# Shaping a minibinder for a ferritin-like protein

The target is a ferritin-like domain-containing protein from Fundidesulfovibrio. Its binding site spans neighbouring helices and an adjoining loop.

Target sequence: MTKTLLKYLNEQLQTEIASFLEYSLRSASCGDPCMERELAAFALEEAEHIRQLMALIARNGGEVSMSAPQSFPADSLDDFFERSLAREDDAILRYTVLLPLLPTEADRAVLQSSIDQEALHREQILRLRSACGHSADRS

Starting binder, a 74-residue minibinder: MSRRRRSRRVIRRLLRLFIDVLRYFAARSGSSSDSEEEVEEVEEAEEEAIENNGLSPEEAAQFFGRLFLSFLMQ

The predicted pose of the binder on its target:
């Protein structure tokens, strides 16, 4: 049980590291000040999730396992939105699977807060995508 | 020239974002002088890597991310 918990926590940690880096990179490269600010805020929230996961792993007697993501596609904005939505959905699902594995109510509350933030990120990404599509294509 | 200048511009913005993130966590740790010194050391390492290596924005993100993660682990 603890080995399974630590495996999933480290998998989630890897996902959050990927999110942090991709939001950071797109924030720096997008060229739009409003989107830059929103994506930078997402990156900061993902960084907080990383800190929380590292603390959870350590509190449960594990070692943090980190590897850089293999690719940072600098593709179209549409490709970025699709990857980010998939990653947010993946994160929500994995956090949900983790909840019953956590030993304390305090730890479960931390992950529930992370689920809520990822759901908000997902909705905000959908709004960003809609705004970009509407300006280009509603004719 | 425009691709290299654009990449440098992106990397500088990325550095600023990473340093802002580090300072956010340092302020929350409650040990401002030791934490600020660690942030300055990370900033110096990141600037040196930019100057010495000609990194792509993607490579810079991976390098800055690794230093950030090390900062969190302390």
């Amino acid at each position: 049980m603890t080995k399974t918990l630590l495996k999933y926590l480290n998998e989630q940690l890897q996902t959050e590291i990927a999110s942090f880096l991709e939001y950071s990179l797109r924030s720096a490269s997008c060229g739009d000040p409003c989107m830059e600010r929103e994506l930078a805020a997402f990156a900061l929230e993902e960084a907080e999730h990383i800190r929380q996961l590292m603390a959870l792993i350590a509190r449960n007697g594990g070692e943090v396992s980190m590897s850089a993501p293999q690719s940072f596609p600098a593709d179209s904005l549409d490709d970025f939105f699709e990857r980010s939505l998939a990653r947010e959905d993946d994160a929500i699902l994995r956090y949900t699977v983790l909840l019953p594995l956590l030993p304390t109510e305090a730890d479960r509350a931390v992950l529930q807060s992370s689920i809520d933030q990822e759901a908000l990120h997902r909705e905000q990404i959908l709004r960003l995508r809609s705004a970009c599509g509407h300006s280009a294509d509603r004719s | 020239m425009s691709r290299r200048r654009r990449s440098r511009r992106v990397i500088r913005r990325l550095l600023r974002l990473f340093i802002d993130v580090l300072r956010y966590f340092a302020a929350r740790s409650g040990s401002s002088s030791d934490s600020e010194e660690e942030v300055e050391e990370v900033e110096e390492a990141e600037e040196e890597a930019i100057e010495n290596n000609g990194l792509s924005p993607e490579e810079a993100a991976q390098f800055f991310g690794r230093l950030f993660l090390s900062f969190l682990m302390q």

All structures and outcomes here are predictions from models, untested by experiment. The binder meets the target through its helices 1 and 3. Each mutant is built on and compared with the template, the best design so far, and every substitution is in the binder.

## The two contact helices

Can you tell whether L17V, E58R and Q62M compromise binding?

Prediction: Yes, binding is compromised. In helix 1, the shorter Val17 keeps target Ser24 but loses Ala40. In helix 3, Arg58 adds target Leu25 and Ala74, while Met62 gives up a hydrogen bond to the backbone of target Pro69. The losses may outweigh the new packing.

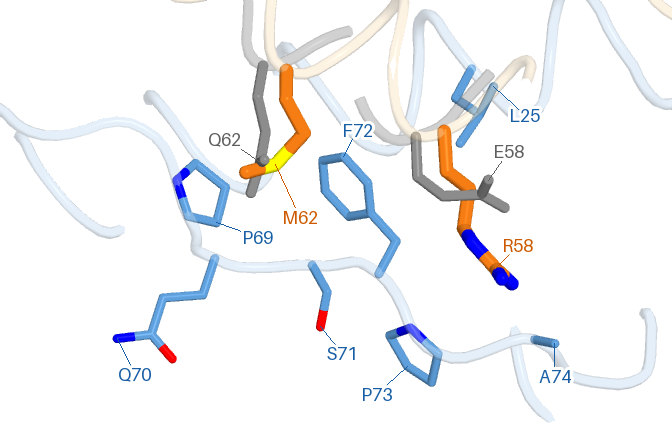
Q62M and E58R near target Leu25, Pro69 and Phe72, with old side chains gray, new ones orange and target residues blue. In every panel, a dashed line is a polar contact in that particular model; the text counts only contacts that most of the models share.

Do R13G, L14A and G65L weaken binding?

Prediction: Yes, greatly, and no reliable pose emerges. In the template, Arg13 rests on target Ala28, Leu14 covers target Ser24, Leu25 and Ala28, and Gly65 only grazes target Leu21. Trimming two helix 1 side chains probably removes packing, and glycine tends to destabilize helices.

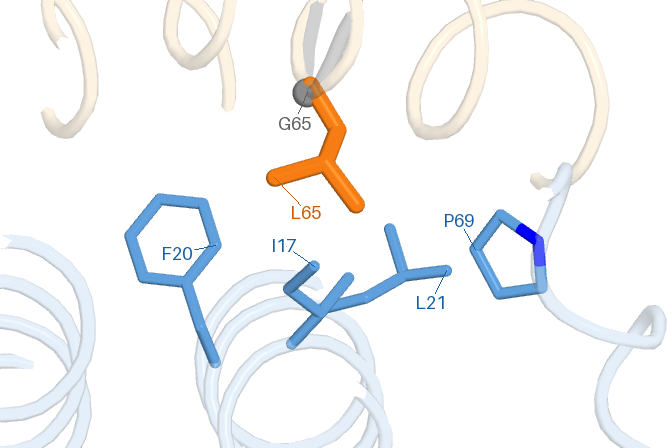
G65L beside target Ile17, Phe20, Leu21 and Pro69.

Weaker or stronger: the binder with R13K, V21I and G65F?

Prediction: Stronger. Lys13 keeps target Ala28 and adds a salt bridge to Glu36. Ile21, like valine, lies against target Phe20 and Leu44. Phe65 spreads over target Ile17, Phe20, Leu21 and Ile50, partly replacing contacts from other binder residues. Covering this hydrophobic patch plausibly helps, though no single substitution can be credited. This mutant becomes the template.

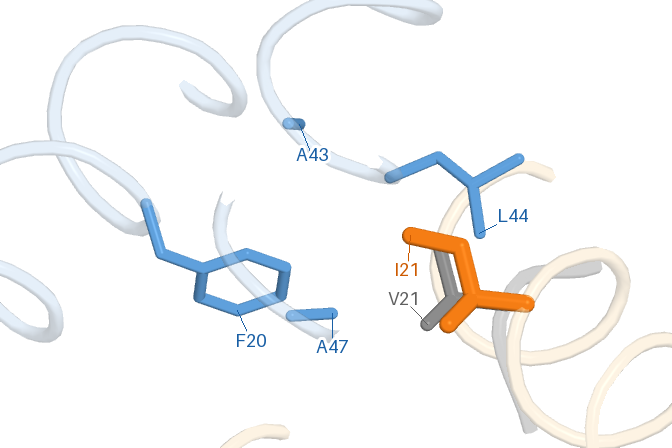
V21I beside target Phe20, Ala43, Leu44 and Ala47.

Do F65I, R66Q and L69F improve binding, or are they a liability?

Prediction: They are a severe liability, leaving the pose uncertain. Isoleucine may cover less of the patch under Phe65, and a ring at 69 may crowd target Met54 and Met66, where leucine sits. Binder Arg66 makes only glancing contact in the template.

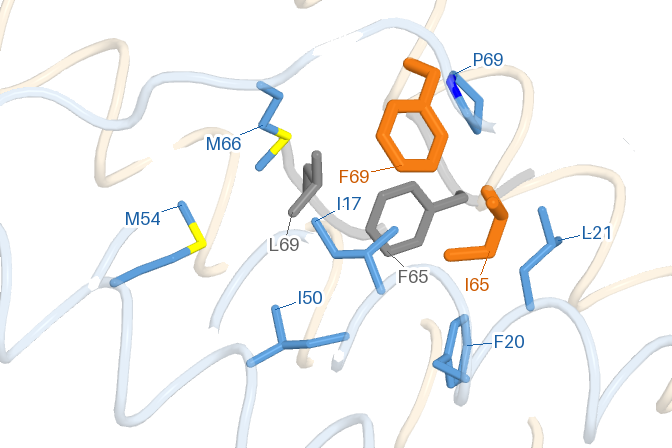
F65I and L69F near target Ile17, Phe20, Met54 and Met66.

Is binding lost with I21A, Y24R, E58M and R66M?

Prediction: Yes, it declines sharply. Ala21 loses target Phe20 and only brushes Leu44, probably leaving a gap. Arg24 still meets target Leu44, but sets a charge beside a hydrophobic side chain. Met58 loses glutamate's hydrogen bond to the backbone of target Phe72, and binder Met66 has no lasting contact.

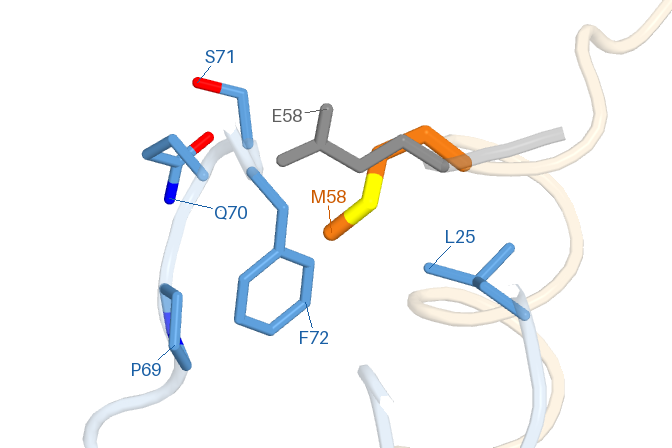
E58M beside target Gln70, Ser71 and Phe72.

## Around the target's Phe20 and Leu44

Does I21L leave the binder's affinity intact?

Prediction: No, affinity drops. Leucine keeps target Phe20 and Leu44 and even adds Ala47, so the contacts don't explain the loss. The two side chains are isomers, which suggests that shape matters here as well as hydrophobicity.

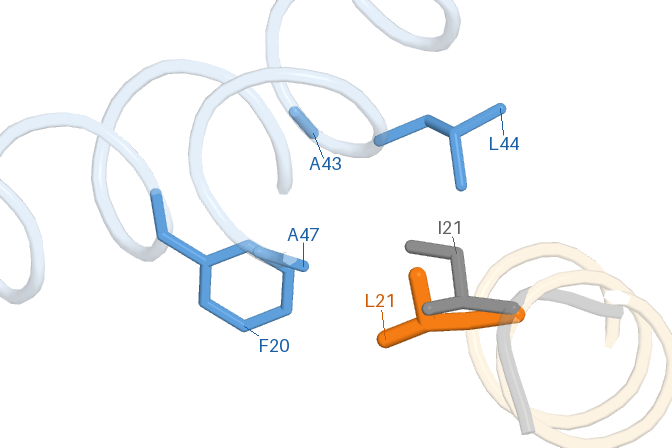
I21L beside target Phe20, Leu44 and Ala47.

Can you tell whether F65Y compromises binding?

Prediction: Yes, it does. Tyrosine keeps target Ile17 and Phe20 but trades Leu21 and Ile50 for Ala68, and binder Glu58 stops packing against target Phe72. A hydroxyl is costly to bury without a partner, which may push the ring aside.

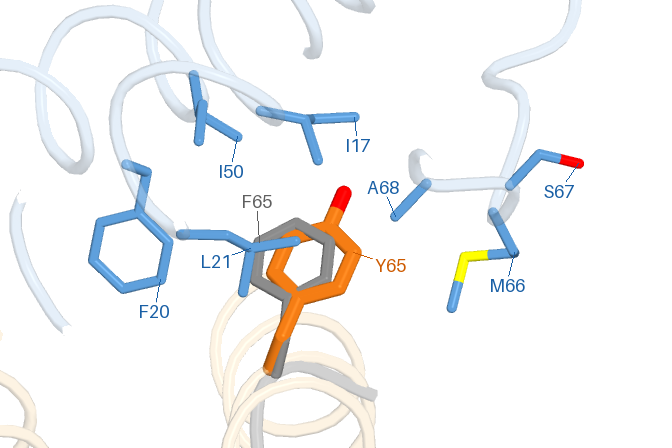
F65Y among target Ile17, Phe20, Leu21, Ile50 and Ala68.

Do I21T, F25L, Q62L and M73R weaken binding?

Prediction: Yes, they do. The polar Thr21 loses target Phe20, Leu25 of the binder falls short of target Arg51, and Arg73 only skims target Met54. Leu62 gains packing on target Pro69 and Phe72, but binder Glu58 loses its hydrogen bond to that loop. Thinner nonpolar packing is a plausible cause.

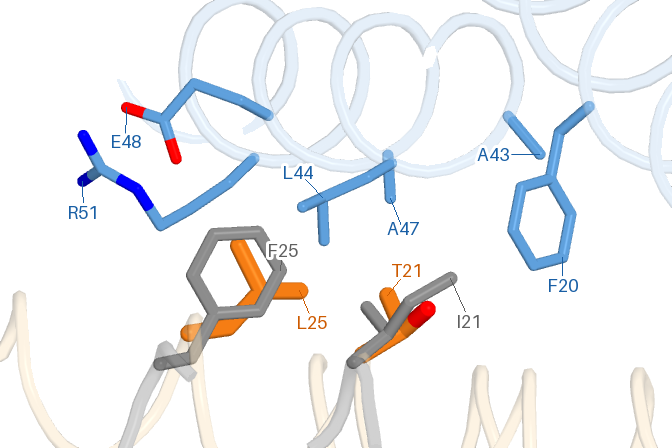
F25L and I21T near target Phe20, Leu44, Ala47, Glu48 and Arg51.

## Helix 2 and the central contacts

Weaker or stronger: the binder with E46M?

Prediction: Stronger. Position 46 lies in helix 2 and has no lasting target contact with either side chain, so the interface offers no explanation. Removing a charge from this glutamate-rich helix might steady the binder's fold. Met46 joins the template.

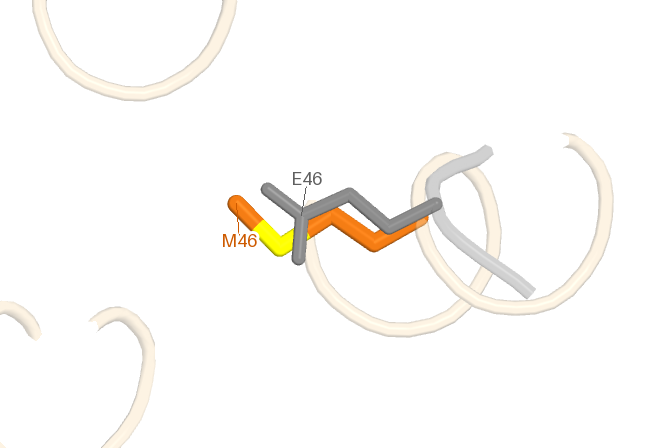
E46M, with no target residue close enough to be drawn.

Do K13S, L17M and F18L improve binding, or are they a liability?

Prediction: They are a major liability. Ser13 keeps target Ala28 but cannot form the salt bridge to Glu36. Met17 adds target Ser27, Leu18 still meets target Phe20, and binder Leu14 slips off target Leu25. The missing charge pair is one suspect among several.

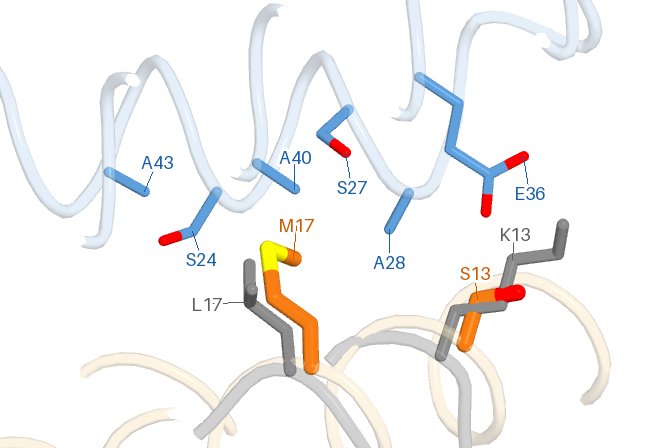
L17M and K13S near target Ser24, Ala28, Glu36 and Ala40.

Is binding lost with K13Y, I21F, R28Q and F65N?

Prediction: Yes, it falls steeply, with no dependable pose. Gln28 removes a positive charge from beside target Arg51, which should be welcome. However, Tyr13 cannot form a salt bridge, Phe21 may be too bulky, and Asn65 offers a polar amide to the hydrophobic patch.

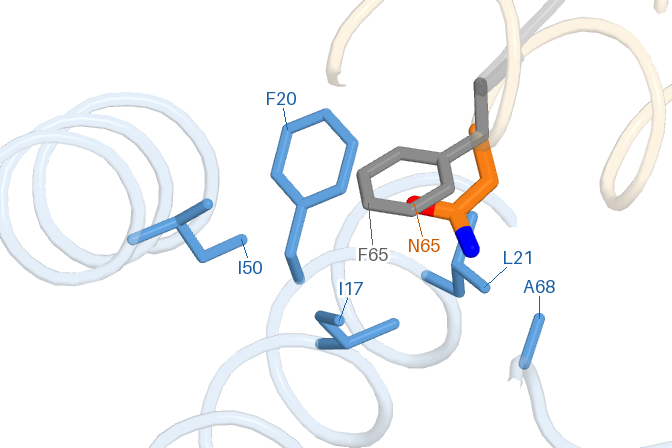
F65N, laid onto the template's pose, near target Ile17, Phe20, Leu21 and Ile50.

Do L14K, I21T, L69K and L72A leave the binder's affinity intact?

Prediction: No, affinity plunges, and the binder's placement is uncertain. All four replace hydrophobic contacts: Leu14 with target Leu25 and Ala28, Ile21 with target Phe20 and Leu44, and Leu69 and Leu72 with target Met54. Charged, polar or tiny side chains probably serve these surfaces poorly.

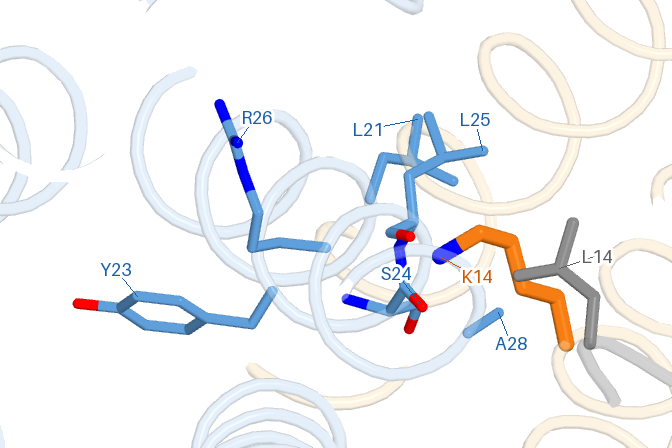
L14K, laid onto the template's pose, near target Ser24, Leu25 and Ala28.

Can you tell whether L17I, I21L and L72S compromise binding?

Prediction: Yes, badly. Binder Ile17 adds target Phe20 and binder Leu21 adds target Ala47, but Ser72 hardly reaches target Met54, and binder Tyr24 shifts from target Leu44 to Glu48. I21L is unfavourable even alone, and the other two may deepen the loss.

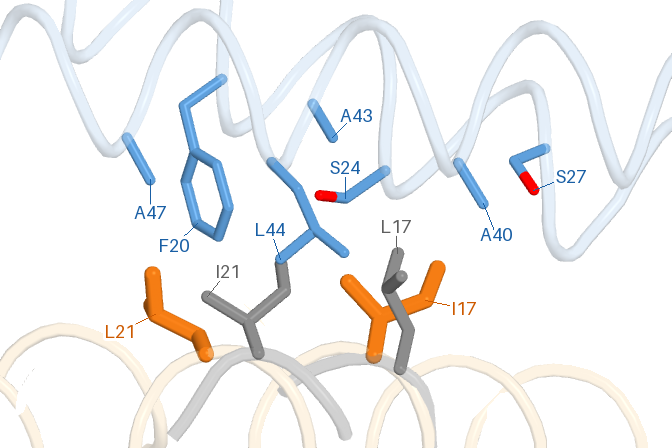
L17I and I21L near target Phe20, Ser24, Ala40, Leu44 and Ala47.

## The rim and the target's loop

Does V10I weaken binding?

Prediction: No, binding looks unaffected. Both side chains rest on target Ala28 and Ser29 at the edge of the site, so the extra carbon finds no new partner. The template keeps valine.

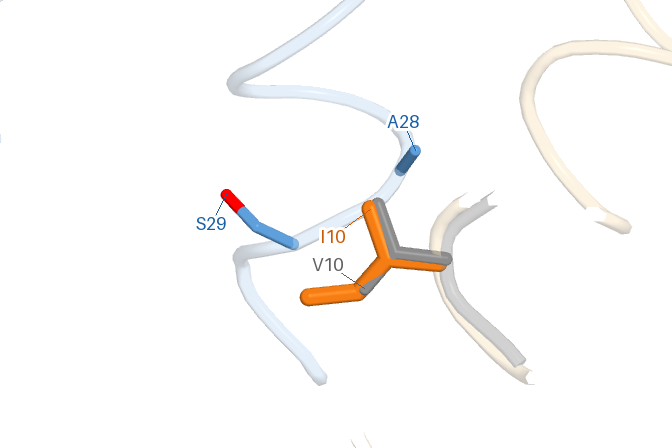
V10I beside target Ala28 and Ser29.

Weaker or stronger: the binder with V10I, S35A, A61L and Q62L?

Prediction: Stronger. Leu61 meets target Leu21 and Phe72, where alanine touches Leu25. Leu62 exchanges a hydrogen bond to the backbone of target Pro69 for packing on Phe72. Ile10 keeps valine's contacts, and Ala35 lies off the interface. Since V10I alone is neutral, the leucines around the target's ring are the likeliest explanation, though neither is tested alone. All four enter the template.

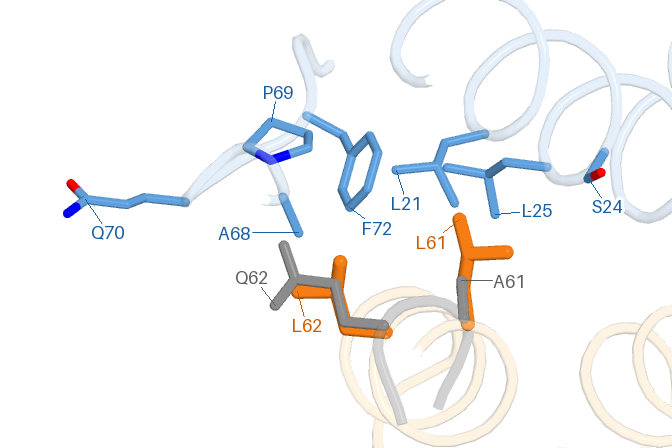
A61L and Q62L near target Leu21, Leu25, Pro69 and Phe72.

Do L61K, L62Q and F65M improve binding, or are they a liability?

Prediction: They are a serious liability, and no trustworthy pose is found. Both leucines against target Phe72 give way to charged or polar side chains, while a flexible chain replaces the ring on target Ile17, Phe20 and Leu21. Helix 3 probably loses much of its grip.

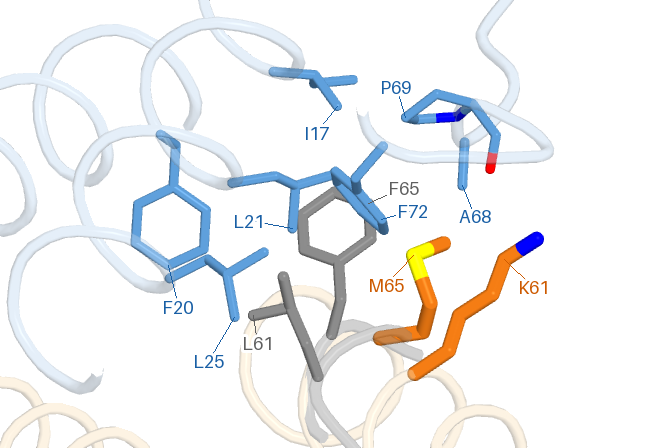
F65M and L61K, laid onto the template's pose, near target Ile17, Phe20, Leu21 and Phe72.

## The outer surface and helix 1

Is binding lost with R5E, S7E, D34E and N53K?

Prediction: No, it's preserved. These positions, in helices 1 and 2 and a loop, have no lasting target contact before or after, which may be why the charge changes matter little. The template stays as it is.

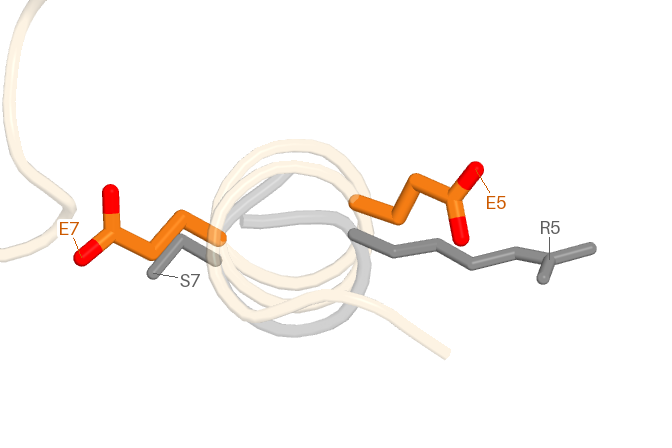
R5E and S7E, with no target residue close enough to be drawn.

Do L14W, F18Y, I21V and L72I leave the binder's affinity intact?

Prediction: No, affinity drops greatly, and the pose is in doubt. Trp14 may be too large for leucine's place against target Ser24, Leu25 and Ala28, and Tyr18 brings a hydroxyl toward target Phe20. Val21 and Ile72 subtly reshape contacts with target Leu44 and Met54, respectively.

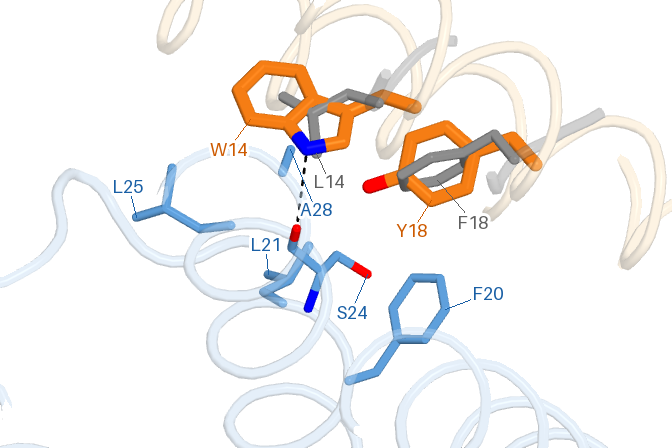
L14W and F18Y near target Phe20, Ser24, Leu25 and Ala28.

## What this target wants

The best design carries V10I, R13K, V21I, S35A, E46M, A61L, Q62L and G65F. It is predicted to bind far better than the starting binder, with a confidently modelled interface.

Final sequence: MSRRRRSRRIIRKLLRLFIDILRYFAARSGSSSDAEEEVEEVEEAMEEAIENNGLSPEEALLFFFRLFLSFLMQ

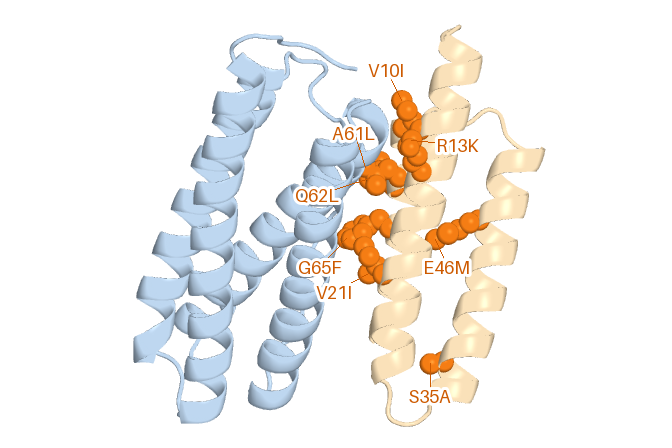
The whole final complex, target pale blue and binder pale orange, with side chains that differ from the start as orange spheres.

The predictions favor a closely fitted hydrophobic core, with binder Phe65 on target Ile17, Phe20 and Leu21, and binder Ile21 on target Phe20 and Leu44. These preferences are the best supported, since even F65Y or I21L alone lowers predicted affinity.

Evidence elsewhere comes mostly from combined substitutions. In helix 1, it favors leucines at 14 and 17 along target Ser24, aromatic side chains at 18, 24 and 25, and Lys13 paired with target Glu36. Valine or isoleucine serves at 10. In helix 3, it favors leucines at 61 and 62 against target Phe72, and nonpolar Leu69, Leu72 and Met73 by target Met54 and Met66. Away from the interface, Met46 is favored, and some charge changes are tolerated.

The predictions argue against shrinking the core side chains, setting polar groups on the hydrophobic patches, or assuming that a similar residue or an extra contact means a better fit.